# Editing a nanobody against YffB

The target is Protein YffB, from Pseudomonadota.

Target sequence: MIKLVGLKNCDTCRKAKKWLEAEGFTYAFHDVRGDGLSAEDVSGWAAKLGWEALLNHRGTTWRGLSEEQKADVDEAKAIALIVESPALMKRPVFVSGNEVILGFKQDQMDALHALK

Starting nanobody, numbered sequentially rather than by an antibody scheme: QVQLQESGGGLVEAGGSLRLSCLGSGLLSSFPFVGWFRQAPGKEREFVASIFSANGRTNYADSVKGRFTISRDNAKNTVYLQMSSLKPEDTAVYYCAGFLRTGSAVWGQGTQVTVSS

This is the structural model for those sequences.
Amino acid sequence: MIKLVGLKNCDTCRKAKKWLEAEGFTYAFHDVRGDGLSAEDVSGWAAKLGWEALLNHRGTTWRGLSEEQKADVDEAKAIALIVESPALMKRPVFVSGNEVILGFKQDQMDALHALK
Amino acid sequence: QVQLQESGGGLVEAGGSLRLSCLGSGLLSSFPFVGWFRQAPGKEREFVASIFSANGRTNYADSVKGRFTISRDNAKNTVYLQMSSLKPEDTAVYYCAGFLRTGSAVWGQGTQVTVSS
């Protein structure tokens, strides 16, 4: 079972969903805006991937933050920001057992096959 | 950064066997898992087999199950792909890949396997 974490209306997330179906993976979609994100999950993913890789500095959600929210971001602050505003997390994220894969390029598709 | 080098490819008759090797410039066990992939002319690269560093678990594509075996020898810092009952359809360039926790991969340059009928 793969958990696909992302946004319902994200083009890359839709492509990932179709690709998982076409390749015969069993998966569940987790819509971060509808279902939210737990601090436990985000903290665990940040530990494996690095919080800097996980935090999305591009887009309207980041630009909508105050200067104080954007200042001096560290791991604890990044986790807190993502939990409060899940769109600040890069997507898609694939979770399979203890493995966490960020992104949907050829390397990630190959990694998902190797993990099956 | 670790570099990977494949070897052991060549020309073999259908029904024959080959063993491919993947040697790392650094420890292959530092990758959470290592895999073999292959690419035939005009086709997309496809998964063949993988082995996990922590527990040695293996995974195989359906097309190679029962014919191919992935293994490793930590003392030699080498991952192997033993190929048996080879078919012309197995003809491809075979690549070794080490997968990082970030989901990125380090790829070798590949070794050609050609299976004649």
């Amino acid at each position: 079972m793969i958990k696909l974490v992302g946004l319902k209306n994200c083009d890359t997330c839709r492509k990932a969903k179709k690709w998982l179906e076409a390749e015969g993976f069993t998966y569940a979609f987790h819509d971060v805006r509808g279902d939210g994100l737990s601090a436990e999950d985000v903290s665990g993913w940040a530990a494996k991937l690095g919080w800097e890789a996980l935090l999305n500095h591009r887009g309207t959600t980041w630009r909508g933050l105050s200067e104080e929210q954007k200042a001096d971001v560290d791991e604890a602050k990044a986790i807190a920001l993502i939990v409060e505003s899940p769109a600040l997390m890069k997507r898609p994220v694939f979770v399979s057992g203890n493995e966490v894969i960020l992104g949907f390029k050829q390397d990630q598709m190959d990694a998902l096959h190797a993990l099956k | 950064q670790v570099q990977l080098q494949e070897s052991g490819g060549g020309l073999v008759e259908a029904g024959g066997s080959l063993r491919l090797s993947c040697l790392g410039s650094g420890l292959l066990s530092s990758f959470p898992f290592v895999g073999w992939f292959r690419q035939a002319p005009g086709k997309e690269r496809e998964f063949v087999a993988s082995i996990f560093s922590a527990n040695g678990r293996t995974n195989y594509a359906d097309s190679v199950k029962g014919r191919f075996t992935i293994s490793r020898d930590n003392a030699k810092n080498t991952v192997y792909l033993q190929m048996s009952s080879l078919k012309p359809e197995d003809t491809a360039v075979y690549y070794c890949a080490g997968f990082l926790r970030t989901g990125s991969a380090v790829w070798g340059q590949g070794t050609q396997v050609t299976v004649s009928s």

All structures and outcomes here come from computation, not from experiment.

Step 1. Changing binder arginine 101 to phenylalanine leaves predicted binding about the same. This CDR3 arginine only grazes target Lys48, Leu49 and Val100. The ring settles against Lys48, but that apparently adds little, and the starting design remains the current lead.

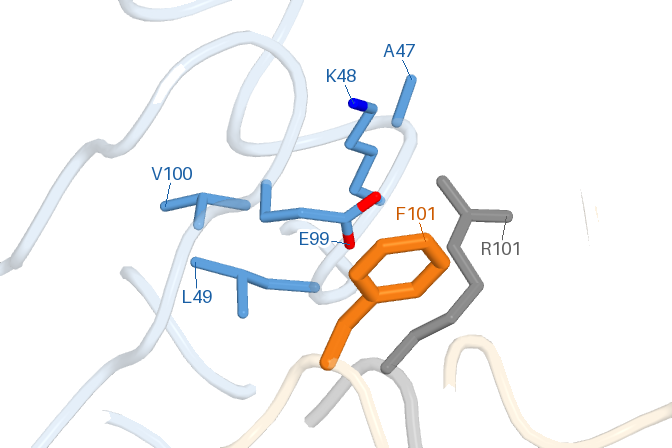
Arginine 101 to phenylalanine, with the old side chain gray, the new one orange, and target residues including Lys48, Leu49 and Val100 blue. In every panel, a dashed line is a polar contact in that particular model; only those that persist from model to model count as bonds in the text.

Step 2. According to the prediction, asparagine 59 to tryptophan makes the binder far worse at holding the target. The CDR2 asparagine hydrogen-bonds to the backbone of target Lys116, the last residue of the chain. With tryptophan there is no reliable binding pose, perhaps because a bulky ring cannot replace that compact polar contact. The edit is dropped.

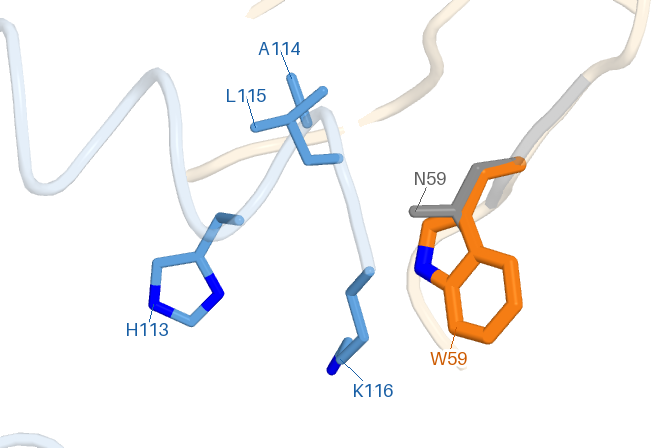
Asparagine 59 to tryptophan, overlaid on the earlier pose, with target Ala114, Leu115 and Lys116.

Step 3. Incorporating arginine 101 to histidine should greatly boost affinity. Where arginine made glancing contacts, histidine hydrogen-bonds to target Glu99 and pairs backbone to backbone with target Val100. Binder Phe33 shifts from target Ala111 to Glu99, Phe99 reaches target Ala114 and Thr102 meets target Leu49, while Ala105 lets go of target Asp107. A compact polar ring seems to suit this strand better than arginine or phenylalanine does. This becomes the current lead.

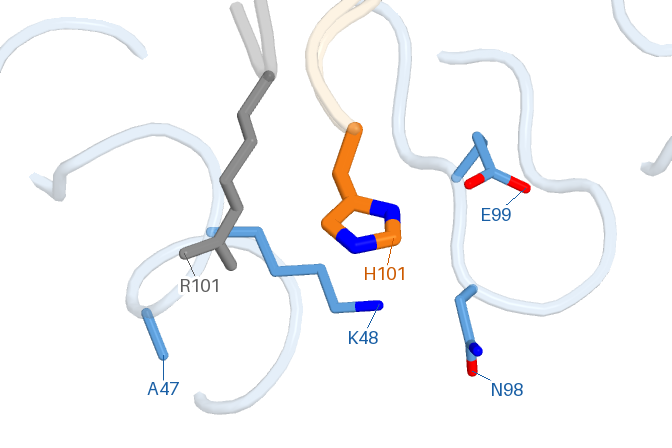
Arginine 101 to histidine, with target Lys48, Asn98 and Glu99.

Step 4. With serine 104 to aspartate, predicted binding suffers. The serine has no persistent contact. Aspartate gains a hydrogen bond to target Gln108 but brings its negative charge close to target Asp107, and binder His101 loses its backbone pairing. These costs may outweigh the new bonds here and elsewhere in CDR3. The current lead stands.

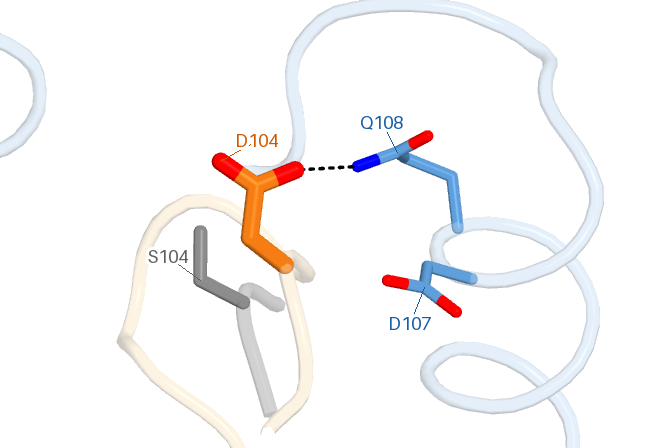
Serine 104 to aspartate, with target Asp107 and Gln108.

Step 5. Proline 32 to threonine, serine 50 to isoleucine and threonine 102 to tyrosine together give a much weaker predicted hold. Position 32 still only skims target Glu99, and Tyr102 keeps the contact with target Leu49 while adding a backbone bond to target Leu102. Isoleucine rests on target Ala114 but has no hydroxyl for serine's bond to that backbone. That loss is one plausible cause, though the edits cannot be separated. None is kept.

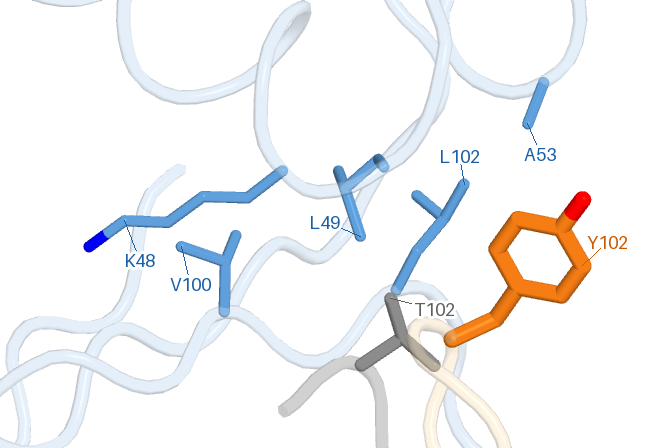
Threonine 102 to tyrosine, with target Lys48, Leu49 and Leu102.

Step 6. Incorporating proline 32 to alanine, phenylalanine 52 to histidine and asparagine 59 to tyrosine is expected to cut affinity sharply. No dependable pose emerges, so the new contacts cannot be read. The set replaces a hydrophobic ring lying on target Leu115 with a polar one, and again puts an aromatic at position 59. Either could be costly, and the current lead stays.

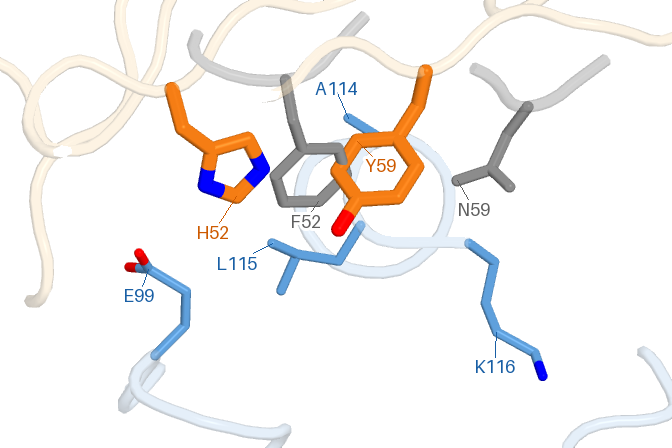
Asparagine 59 to tyrosine and phenylalanine 52 to histidine, with target Ala114, Leu115 and Lys116.

Step 7. As for asparagine 59 to arginine, histidine 101 to tryptophan and glycine 103 to isoleucine, predicted binding falls steeply. The model cannot place this binder with confidence. Two hydrogen-bonding side chains are replaced, and a branched one appears where glycine lay near target Ile101, Asp107 and Ala111. All three are larger, so crowding is a reasonable guess. They are discarded.

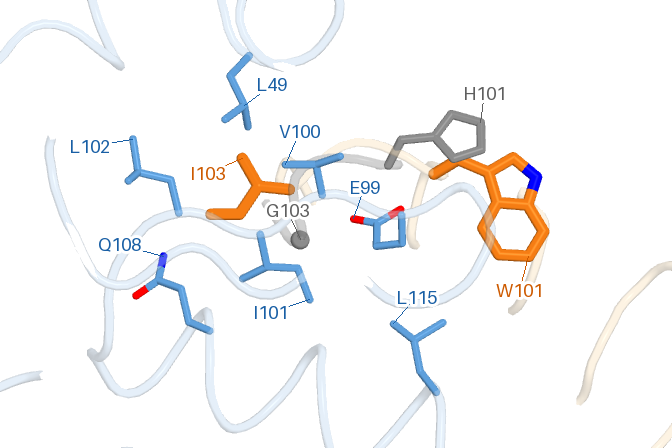
Histidine 101 to tryptophan and glycine 103 to isoleucine, with target Glu99, Val100, Ile101 and Leu102.

Step 8. In the prediction, proline 32 to leucine, phenylalanine 33 to leucine and phenylalanine 52 to tyrosine make a far poorer binder. Leu32 takes over the packing against target Glu99 from position 33, which keeps target Ala114 and Leu115. Tyr52 adds a hydrogen bond to the backbone of that same leucine. Binder His101 loses its backbone pairing, but the contacts hardly explain so large a drop. The current lead is unchanged.

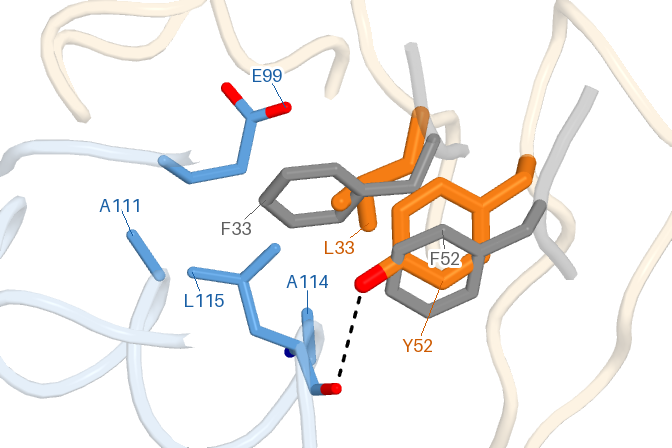
Phenylalanine 33 to leucine and phenylalanine 52 to tyrosine, with target Glu99, Ala114 and Leu115.

Step 9. Introducing proline 32 to asparagine alone should greatly reduce affinity. The amide hydrogen-bonds to target Glu99, which proline only brushed. However, binder Phe33 leaves that glutamate, and Arg57 loses its bonds to the backbone of target Leu115 and Lys116. The new bond seems to come with a rearrangement that is unfavorable in this background, and the edit is set aside.

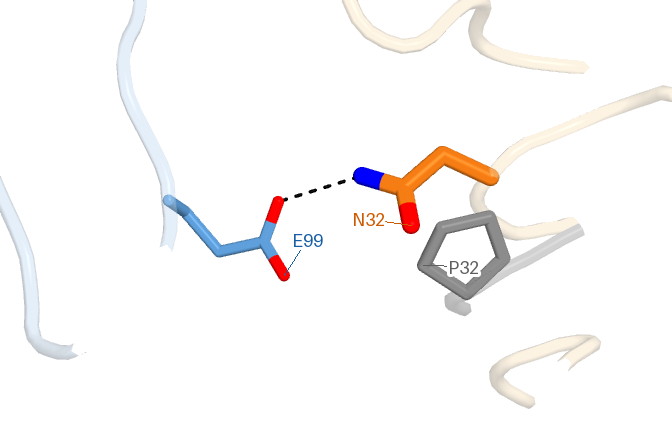
Proline 32 to asparagine, with target Glu99.

Step 10. With asparagine 59 to tryptophan, phenylalanine 99 to isoleucine and histidine 101 to glutamate, computed binding suffers badly. There is no trustworthy pose, as with Trp59 alone, so that edit may be enough to account for it. The set also removes a ring from target Asp110, Ala111 and Ala114 and puts an acid where histidine bonded to target Glu99. Nothing carries forward.

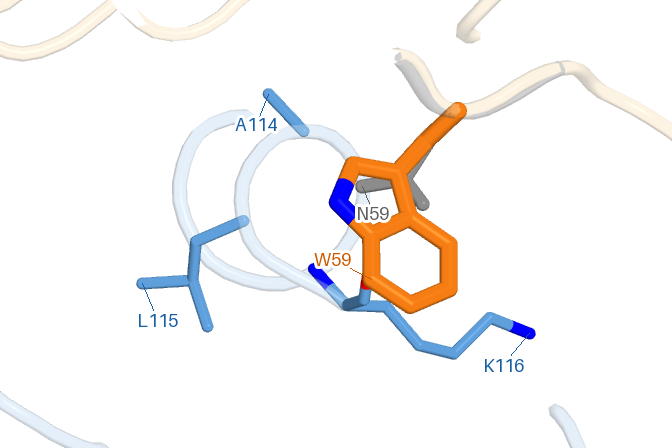
Asparagine 59 to tryptophan, overlaid on the earlier pose, with target Ala114, Leu115 and Lys116.

Step 11. According to the prediction, proline 32 to asparagine, threonine 102 to serine and serine 104 to aspartate make the binder better at holding the target. Asn32 bonds to target Glu99, and Asp104 bonds to target Gln108 while still close to Asp107. Ser102 trades packing on target Leu49 for a backbone bond with target Leu102. Binder Phe52 now reaches target Glu99 and Ala105 regains its bond to target Asp107, while His101 is left with only light contacts.

Asn32 and Asp104 each hurt alone, so their effect evidently depends on context. The smaller serine may let CDR3 settle differently, but it is never tested by itself. All three enter the current lead.

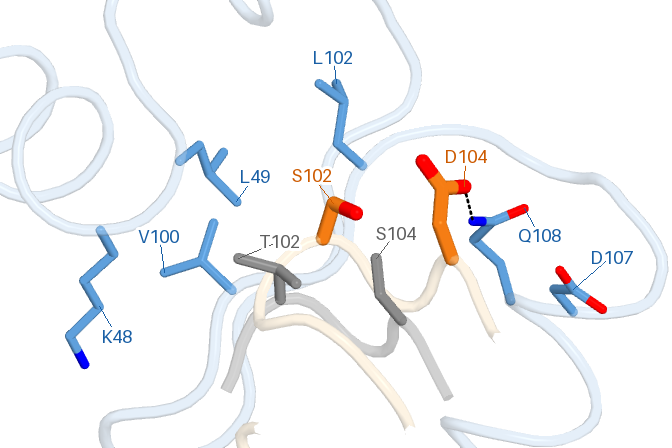
Threonine 102 to serine and serine 104 to aspartate, with target Leu49, Leu102, Asp107 and Gln108.

Step 12. Incorporating serine 50 to valine, histidine 101 to methionine and aspartate 104 to histidine is predicted to lower affinity greatly. Valine touches target Ala114 without serine's hydrogen bond, and methionine leans on target Lys48. His104 removes the like-charge pairing with target Asp107 but also the bond to Gln108. Giving up those polar bonds probably costs more than the packing returns. The current lead stands.

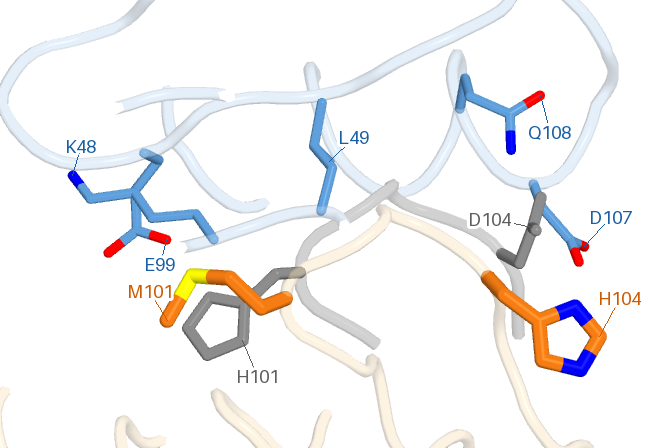
Histidine 101 to methionine and aspartate 104 to histidine, with target Lys48, Asp107 and Gln108.

Step 13. On changing phenylalanine 33 to methionine, modelled binding is essentially unaffected. Methionine covers the same target Ala111, Ala114 and Leu115, suggesting that this helical patch needs hydrophobic bulk but not necessarily a ring. The current lead keeps phenylalanine.

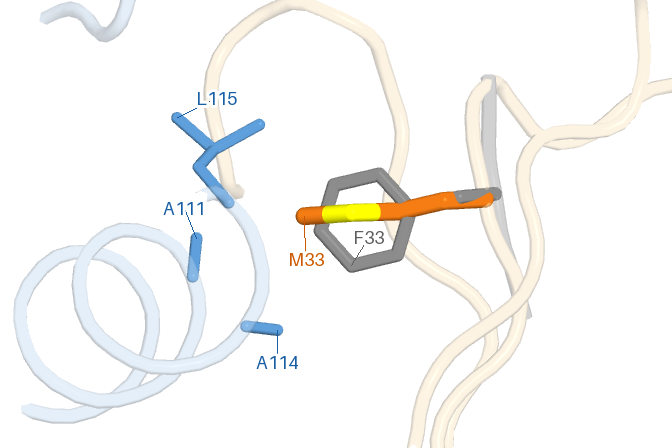
Phenylalanine 33 to methionine, with target Ala111, Ala114 and Leu115.

Step 14. By prediction, leucine 28 to isoleucine, phenylalanine 33 to methionine and asparagine 55 to aspartate leave the binder's hold about the same. Positions 28 and 55 make no lasting contact before or after, and methionine again fills in for the ring. A new salt bridge from binder Arg57 to target Glu99 brings no evident benefit, and the edits are not adopted.

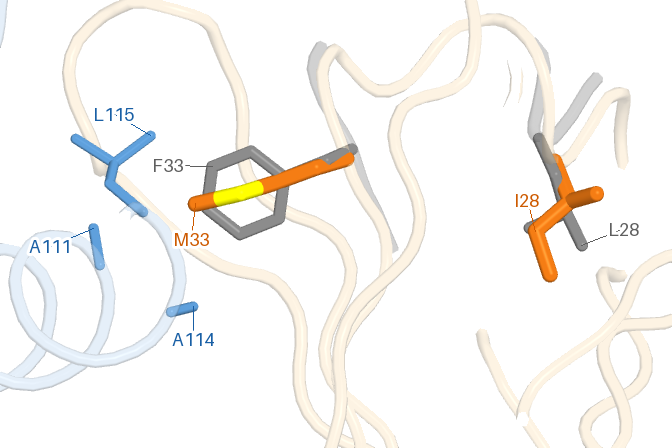
Phenylalanine 33 to methionine and leucine 28 to isoleucine, with target Ala111, Ala114 and Leu115.

Step 15. Introducing phenylalanine 52 to tyrosine, serine 102 to glycine and glycine 103 to glutamine should reduce affinity markedly. Tyrosine packs as phenylalanine did, but Gly102 loses the backbone bond to target Leu102, and Gln103 finds no stable partner where glycine lay near the surface. Binder Asn32 and Asp104 also lose their hydrogen bonds. Moving the glycine may reshape CDR3, though the tyrosine could contribute too. The current lead stays.

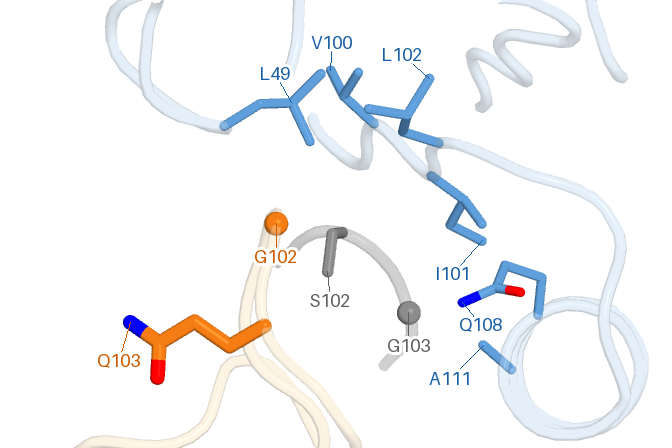
Serine 102 to glycine and glycine 103 to glutamine, with target Ile101, Leu102 and Gln108.

Step 16. For valine 34 to isoleucine, predicted binding is about unchanged. Neither side chain holds a contact with the target, so the extra carbon presumably has little bearing on the interface. Valine is retained.

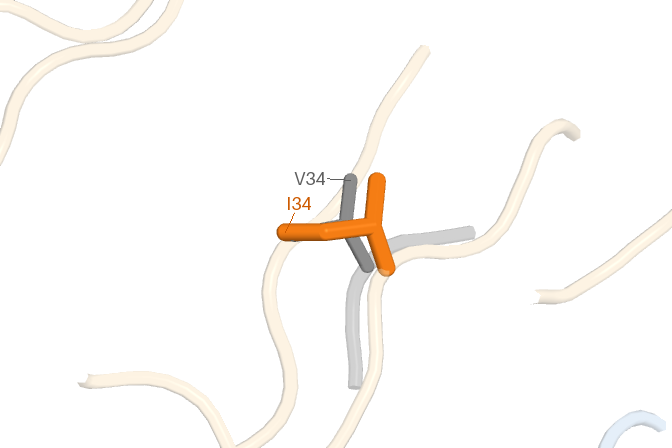
Valine 34 to isoleucine, with no target residue near enough to draw.

Step 17. According to the prediction, asparagine 32 to tryptophan, phenylalanine 52 to valine and asparagine 59 to aspartate weaken the hold severely. No credible pose remains. The edits remove the amide bonded to target Glu99, shrink the side chain covering target Glu99 and Leu115, and put an acid where asparagine now bonds to the backbone of target Ala114. Any of these could be responsible, and none is kept.

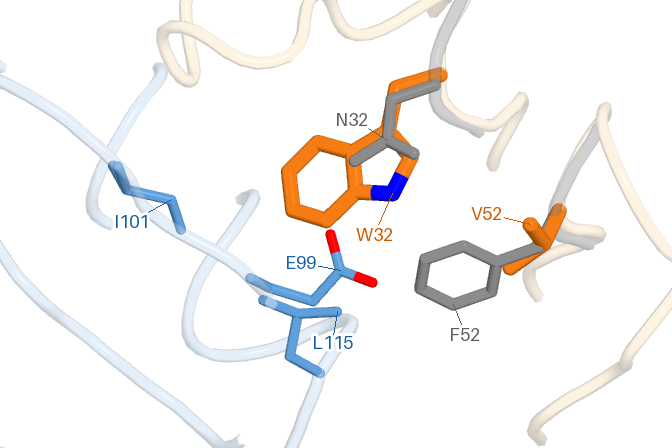
Asparagine 32 to tryptophan and phenylalanine 52 to valine, with target Glu99, Ile101 and Leu115.

The best design is the one from step 11, carrying Asn32, His101, Ser102 and Asp104. It is predicted to bind far better than the start, with a confidently modelled interface.

Final sequence: QVQLQESGGGLVEAGGSLRLSCLGSGLLSSFNFVGWFRQAPGKEREFVASIFSANGRTNYADSVKGRFTISRDNAKNTVYLQMSSLKPEDTAVYYCAGFLHSGDAVWGQGTQVTVSS

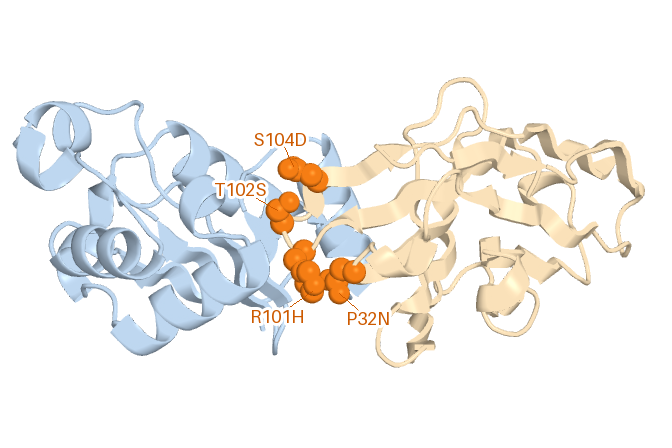
The final complex, with the target pale blue, the binder pale orange and side chains that differ from the start as orange spheres.

The predictions favor hydrophobic cover for the target's C-terminal helix, supplied by binder Phe33, Phe47, Phe52 and Phe99 around target Ala111, Ala114 and Leu115. Methionine serves about as well at position 33. Binder Phe37, Arg45 and Trp107 surround target Asp110, with the arginine forming a salt bridge, although these framework positions are never varied.

Beside that core, the predictions favor compact polar side chains: Ser50 and Asn59 for the exposed backbone at the helix end, and His101 by the strand that carries target Glu99. Asn32 and Asp104, bonding to target Glu99 and Gln108, help only as part of the set with Ser102, whose backbone pairs with target Leu102. Tryptophan at 59 is the clearest thing to avoid. Other replacements at 59, hydrophobic residues at 50, and changes to Phe52 or Gly103 also fare poorly, but only in combinations, so the case against each is less certain.